# Fitting a minibinder to a basic surface of a UPF0102 protein

A surface rich in arginine and lysine poses a mixed chemical problem. These side chains end in positive charges that seek polar partners, but their hydrocarbon stems can also pack against nonpolar groups. On the bacterial UPF0102 protein DDW31_08605, they share a site with an aspartate, a tyrosine and exposed backbone.

Target sequence: MKRGEKGEEQAVNHLLEQGCRIAERNWRSGRKGEIDIIAYDGEVLVFVEVKTRSRGSLGGPLEAVTAAKRKQLTRLATDYLYRTGLYGRVDCRFDVVGIMSAPGGVKLEHIRDAFRG

Starting minibinder, 94 residues: SLMKLTKKERDEVVKAVEKGLEELLKKLDDPEATVDVTLIIDGDNVFEVEMDIFEANGQRLLFVYVENGDDAGMVYIPIDEDGNIDLDEVDNLQ

Here is the predicted structure of the unmutated complex.
Amino acid sequence: MKRGEKGEEQAVNHLLEQGCRIAERNWRSGRKGEIDIIAYDGEVLVFVEVKTRSRGSLGGPLEAVTAAKRKQLTRLATDYLYRTGLYGRVDCRFDVVGIMSAPGGVKLEHIRDAFRG
Amino acid sequence: SLMKLTKKERDEVVKAVEKGLEELLKKLDDPEATVDVTLIIDGDNVFEVEMDIFEANGQRLLFVYVENGDDAGMVYIPIDEDGNIDLDEVDNLQ
Repeated sequence: MKRGEKGEEQAVNHLLEQGCRIAERNWRSGRKGEIDIIAYDGEVLVFVEVKTRSRGSLGGPLEAVTAAKRKQLTRLATDYLYRTGLYGRVDCRFDVVGIMSAPGGVKLEHIRDAFRG
Repeated sequence: SLMKLTKKERDEVVKAVEKGLEELLKKLDDPEATVDVTLIIDGDNVFEVEMDIFEANGQRLLFVYVENGDDAGMVYIPIDEDGNIDLDEVDNLQ
């Protein structure tokens, strides 16, 4: 399993442990890219970006999602909502799950409501 | 924020949208049908236009996505029962 796939699996397991239901994984939309995980936290639809980082970052905090990435994710989420008929009908949020491999194992950080789209 | 287009760029995008809609309406039985158009304006200003049609909540919509370098915008335009759209919706690309 490649590093990105292992990190995504860890994020999915974390979300399930938090009581979320997984709606989609790696949802793609044309030229706009993909959303790593789409999940329900109760009735709230959560768009999740999974970030993995190598030891080269020396355990520093997760980098903030860039303005360009926030714009991309907002477009992707909007497209999902339109195509599934949910636009304007469901509460949404954007979360970030960070996965870091460290000498003592894997560390996971979940930033709920990381930005507004 | 709204994608800013010069008059010339807007006119070319509108033409691409008109032609793409006509093509897509002939392919309504294919849910994977897309139209992708590359516009080259003044020899080196490249716009990529991607379109498809989908239905949601009983409404038929034209999706339009436009890229120019690092800038991009999109809009969802209702298609009426006659297959027509309001082309001024191109001004709402964001």

The site spans target R31 and K32, at a loop and an adjoining strand, target R75, D79, Y82 and R83 in a helix, and target G85 in the loop beyond. The binder faces it mainly with strands 2, 3 and 4. All structures and binding outcomes here are computed from models of the complex, not measured.

Each mutant is built on the incumbent, the best design so far, and compared with it. Replacements are always in the binder, and target residues are identified as such.

## Contacts on strands 2 and 4

With E50Q+Y76F, predicted binding deteriorates sharply relative to the incumbent. E50 on strand 2 hydrogen-bonds to the backbone of target R31, while Y76 on strand 4 hydrogen-bonds to target D79 and packs against target D79 and Y82. The mutant gives up a charge and a hydroxyl, and either loss could matter. It cannot be placed reliably on the target, so its contacts are unknown.

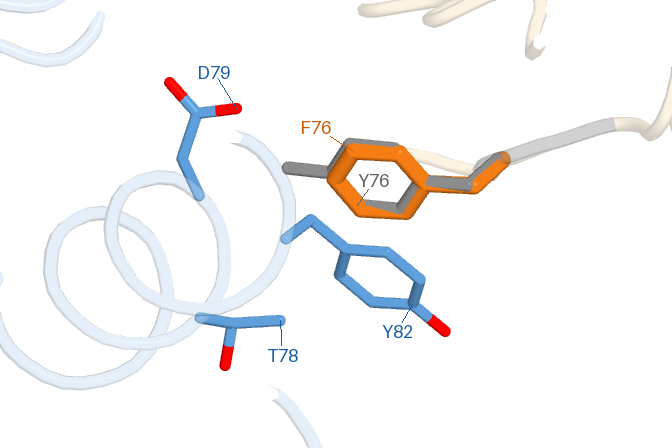
Y76F laid onto the earlier pose near target T78, D79 and Y82, with the old side chain gray, the new one orange and target residues blue. Here and below, any dashes link polar atoms that lie close in one sampled model; some don't hold up in repeat predictions, and the text doesn't count them.

According to the prediction, F54E+Y76M binds far worse than the incumbent. F54 on strand 2 lies against target Y82 and R83. Glutamate removes that aromatic surface, and methionine supplies neither the ring nor the hydroxyl of Y76. Again no trustworthy arrangement emerges, and the two effects cannot be separated.

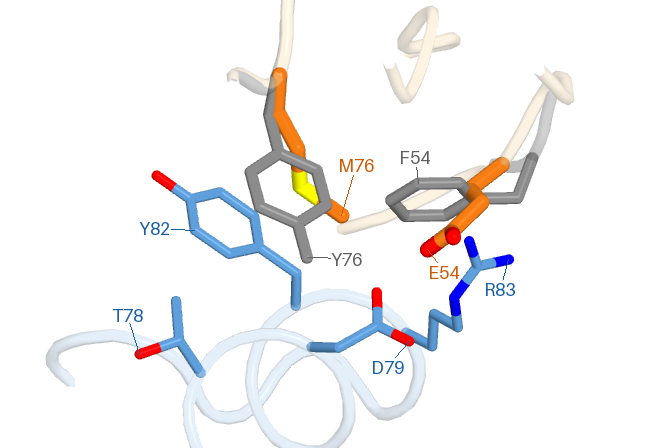
F54E+Y76M laid onto the earlier pose near target T78, D79, Y82 and R83.

## Strand 3 and its neighbors

What L61W+A72V does to modeled binding is strengthen it. On strand 3, leucine only grazes target Y82, whereas the broader tryptophan packs against it. On strand 4, valine rests against target R75, where alanine made a backbone hydrogen bond. Added packing plausibly explains the gain, although neither replacement is tested alone. This mutant becomes the incumbent.

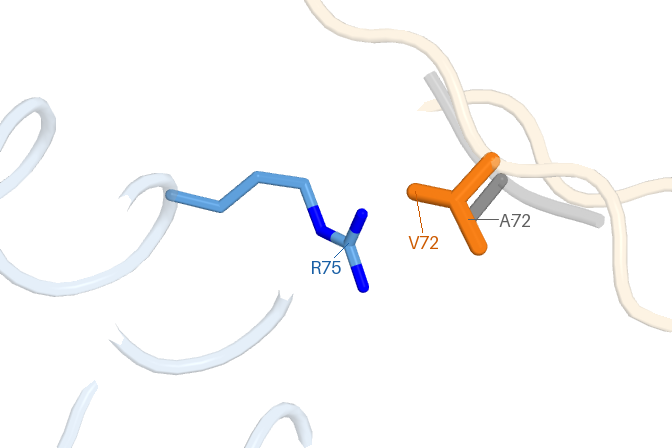
A72V beside target R75.

For predicted binding, N68H is essentially neutral. Neither side chain at this strand 3 position keeps a steady hold on the target. Y76 gains a hydrogen bond to the backbone of target D79 without evident benefit, and N68 stays.

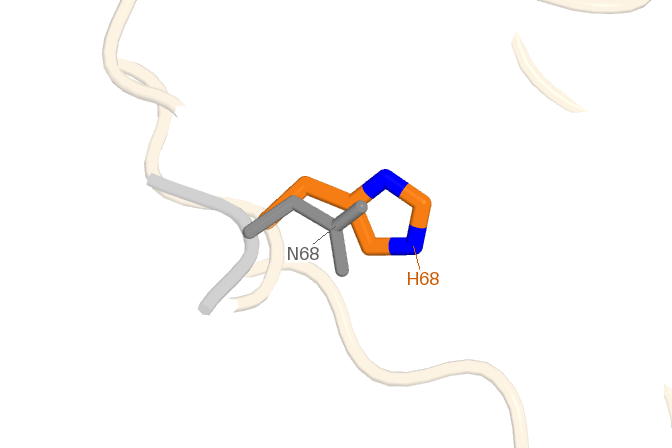
N68H, with no target residue close enough to draw.

The E48L mutant is modeled as roughly affinity-preserving. In this incumbent, E48 on strand 2 has no persistent target contact, nor does leucine, which may explain why the charge is dispensable. The same extra Y76 hydrogen bond appears, and the replacement is not kept.

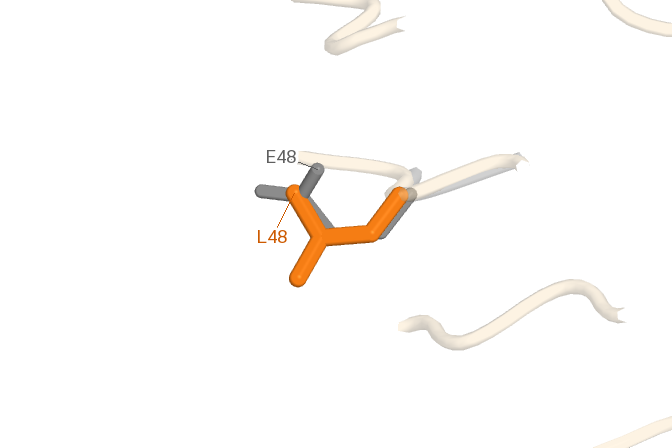
E48L, with no target residue within drawing range.

In silico, F63S+V72A should raise affinity for the target. F63 on strand 3 packs against target K32, but serine instead hydrogen-bonds to target R83. The restored A72 only brushes target R75. E50 trades a salt bridge with target R31 for a hydrogen bond to its backbone and packing on target G30, while E48 settles against target R31. Shedding bulk may let these polar groups fit better. Both replacements enter the incumbent, which retains W61.

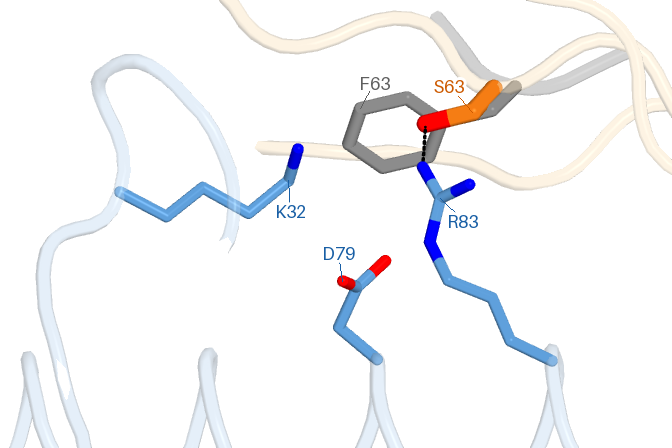
F63S among target K32, D79 and R83.

## Acidic side chains and the loop

With D52E, predicted binding deteriorates sharply. Both acids at this strand 2 position form a salt bridge with target R83, but in the mutant S63 loses its hydrogen bond to that arginine, and E50 its packing on target G30. One extra methylene probably disturbs the surrounding geometry, so conserving charge is not enough. D52 stays.

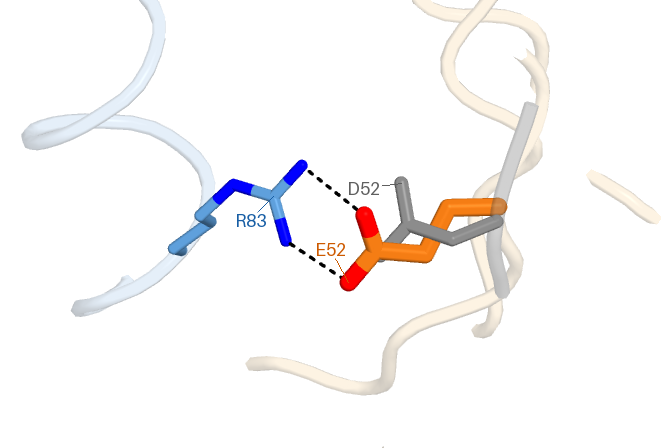
D52E beside target R83.

According to the prediction, D71Y binds much as the incumbent does. Neither aspartate nor tyrosine at this strand 4 position engages the target steadily, so the ring apparently has nothing to contribute. It is not adopted.

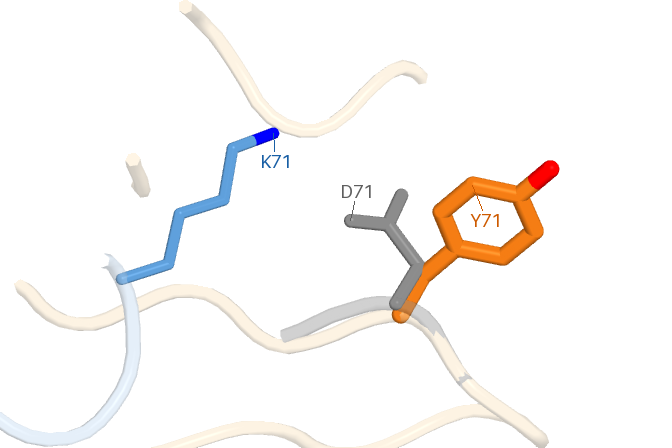
D71Y near target K71.

What N57Y does to computed binding is weaken it. The loop residue N57 touches target G85 and hydrogen-bonds to its backbone. Tyrosine packs against target G85 and R89 and bonds to the backbone of target L86 and Y87, while Y65 reaches target R75. However, W61 leaves target Y82, and Y76 loses its bond to the backbone of target D79. The larger residue seems to gain its contacts at the expense of the helix, and N57 is retained.

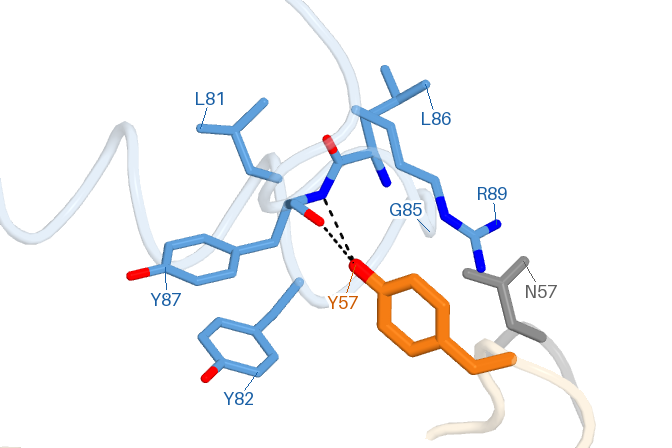
N57Y among target L81, Y82, G85, L86, Y87 and R89.

## The sheet between target R31 and the helix

For predicted binding, Y65F+A72V is about neutral. On strand 3, phenylalanine packs against target R31 and K32 as tyrosine does, suggesting that the ring matters more than the hydroxyl. V72 regains target R75 and M74 meets target T78, but the salt bridge from E50 to target K32 and the bond from Y76 to the backbone of target D79 disappear. Gains and losses may cancel, and the incumbent stands.

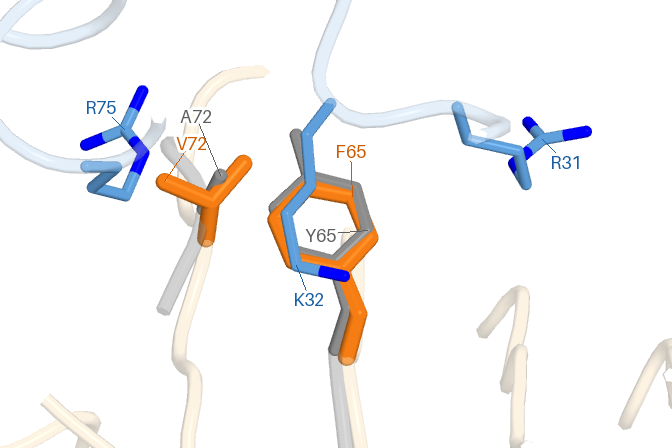
Y65F+A72V near target R31, K32 and R75.

The E67K+M74F mutant is modeled as affinity-lowering. E67 on strand 3 forms a salt bridge with target R31, whereas lysine, sharing the arginine's charge, makes no lasting contact. D36 and E50 pair with that arginine instead, and the earlier fit of E48 and E50 around target G30 and R31 is lost. On strand 4, F74 keeps methionine's packing on target K32 and adds target R75. Charge reversal is a plausible cause, but added bulk could contribute. Neither replacement is kept.

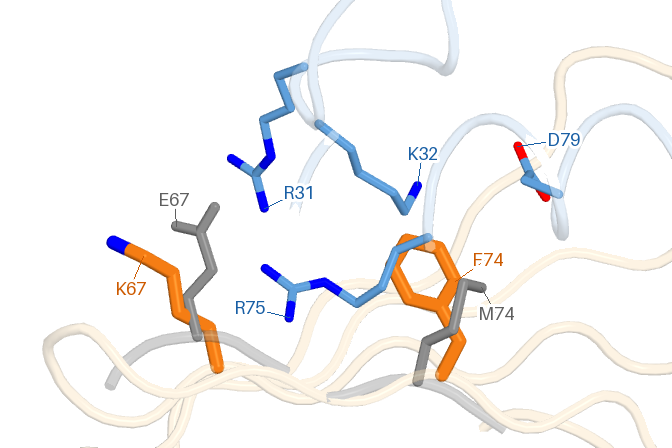
E67K+M74F near target R31, K32, R75 and D79.

In silico, F54L+A72S should greatly lower affinity. The binder shifts, so that L54 lies against target D79 instead of target Y82 and R83, and S72 grazes target K71 instead of target R75. E48 and E50 lose their contacts around target G30 and R31. New salt bridges join E50 to target R75 and D52 to target K32, but D52 also approaches the like charge of target D79. Losing the ring may unseat the sheet, though serine's role is unresolved. The mutant is set aside.

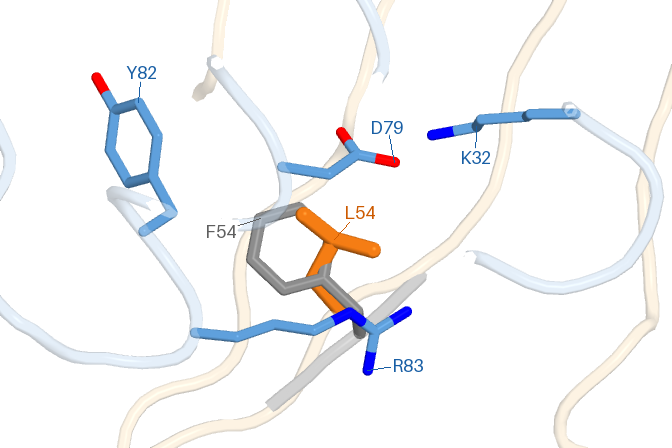
F54L near target K32, D79, Y82 and R83, with the old binder laid onto the new pose.

With E48L, now on the incumbent carrying S63, predicted binding is essentially unchanged. Here glutamate does pack against target R31, and leucine makes only glancing contact. That packing appears to contribute little, and E48 stays.

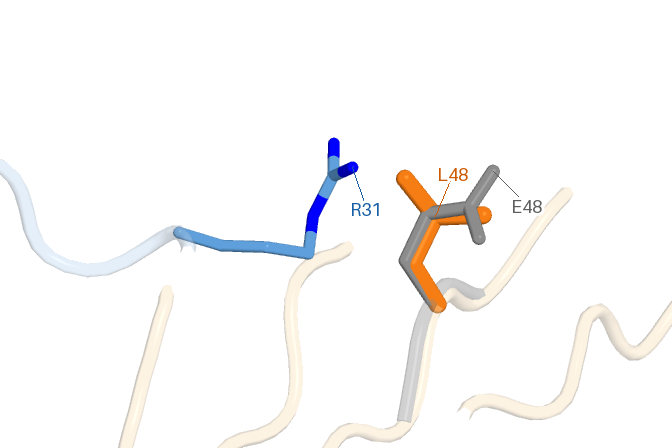
E48L beside target R31.

According to the prediction, M74S binds better than the incumbent. Methionine packs against target K32, whereas serine sits against target R75, which Y65 now reaches too. The gain comes despite losing the salt bridge from E50 to target K32 and the bond from Y76 to the backbone of target D79. A small side chain may let the sheet settle closer to target R75. S74 is carried forward.

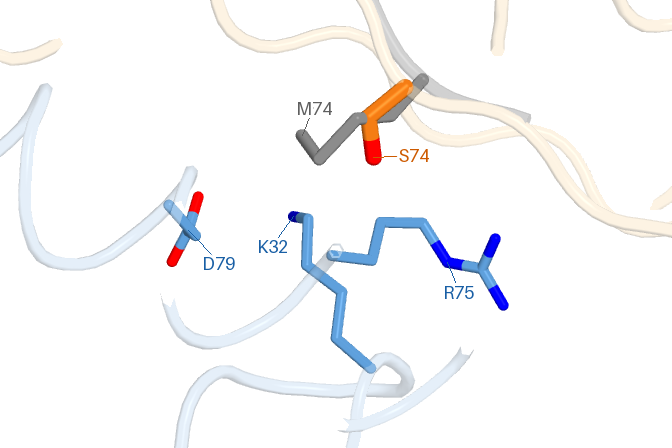
M74S among target K32, R75 and D79.

What F54E+S74T does to modeled binding is weaken it severely. Glutamate again removes the ring facing target Y82 and R83, while threonine adds a branch beside target R75. No dependable placement results. The recurrence of F54E casts suspicion on it, but does not clear threonine. The incumbent remains.

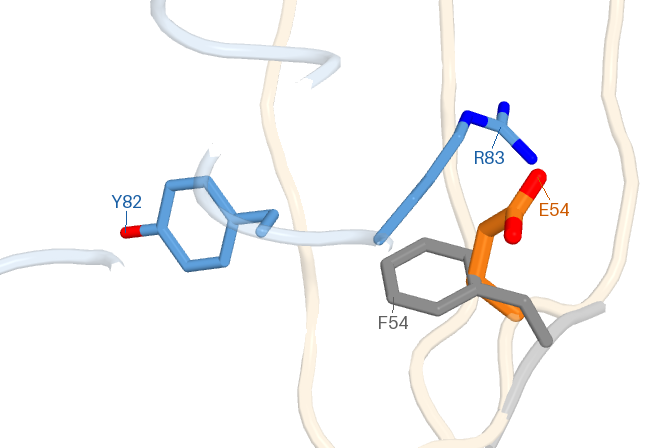
F54E laid onto the earlier pose near target Y82 and R83.

For predicted binding, F54W+E67Q is strongly detrimental. Tryptophan retains the packing on target Y82 and R83 and adds a hydrogen bond to the tyrosine's backbone, but N57 no longer packs on target G85. Uncharged Q67 forfeits the salt bridge and hardly reaches target R31. Crowding by the larger ring, loss of charge, or both may be responsible, and neither replacement is adopted.

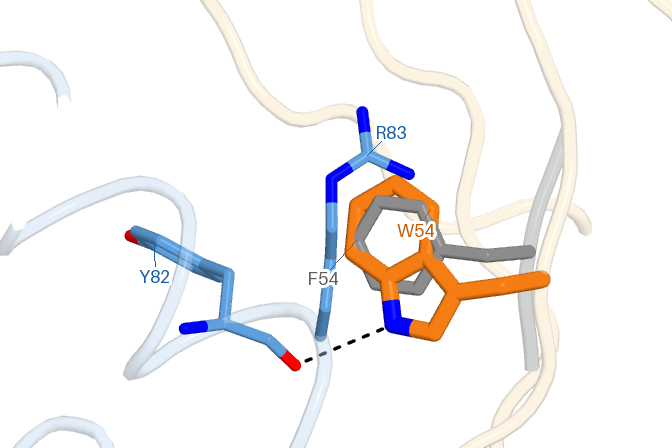
F54W beside target Y82 and R83.

## The complete interface

The best design is the M74S mutant, which differs from the start by L61W+F63S+M74S. It is predicted to bind far better than the starting design, with a confidently modeled interface.

Final sequence: SLMKLTKKERDEVVKAVEKGLEELLKKLDDPEATVDVTLIIDGDNVFEVEMDIFEANGQRWLSVYVENGDDAGSVYIPIDEDGNIDLDEVDNLQ

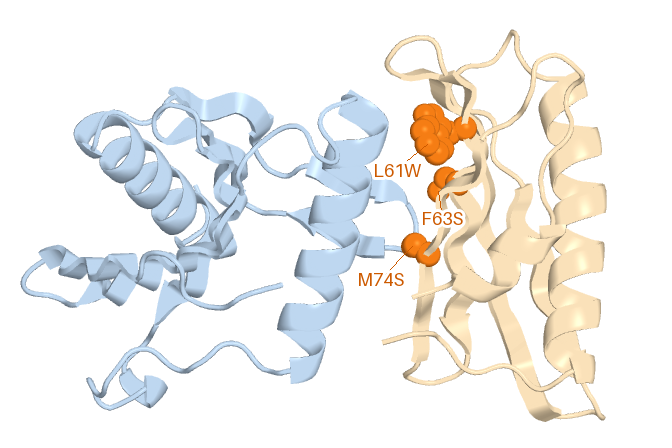
The whole final complex, with the target pale blue, the binder pale orange and side chains that differ from the start as orange spheres.

Along the target helix, the predictions favor aromatic packing beside short polar side chains. F54, W61 and Y76 gather around target Y82, with Y76 also hydrogen-bonding to target D79. D52 and S63 engage target R83, and the compact N57 meets the backbone of target G85. Toward target R31, they favor the acids E50 and E67 alongside a ring at position 65. Near target R75, they favor a small serine at position 74, while position 72 accommodates alanine or valine. Positions 48, 68 and 71 tolerate the replacements tried.

The models argue most directly against lengthening D52 or placing tyrosine at position 57. They also discourage replacing F54 or Y76 and removing the charge of E50 or E67, although that evidence comes only from paired replacements. On this surface, a new contact is best judged together with the contacts it displaces.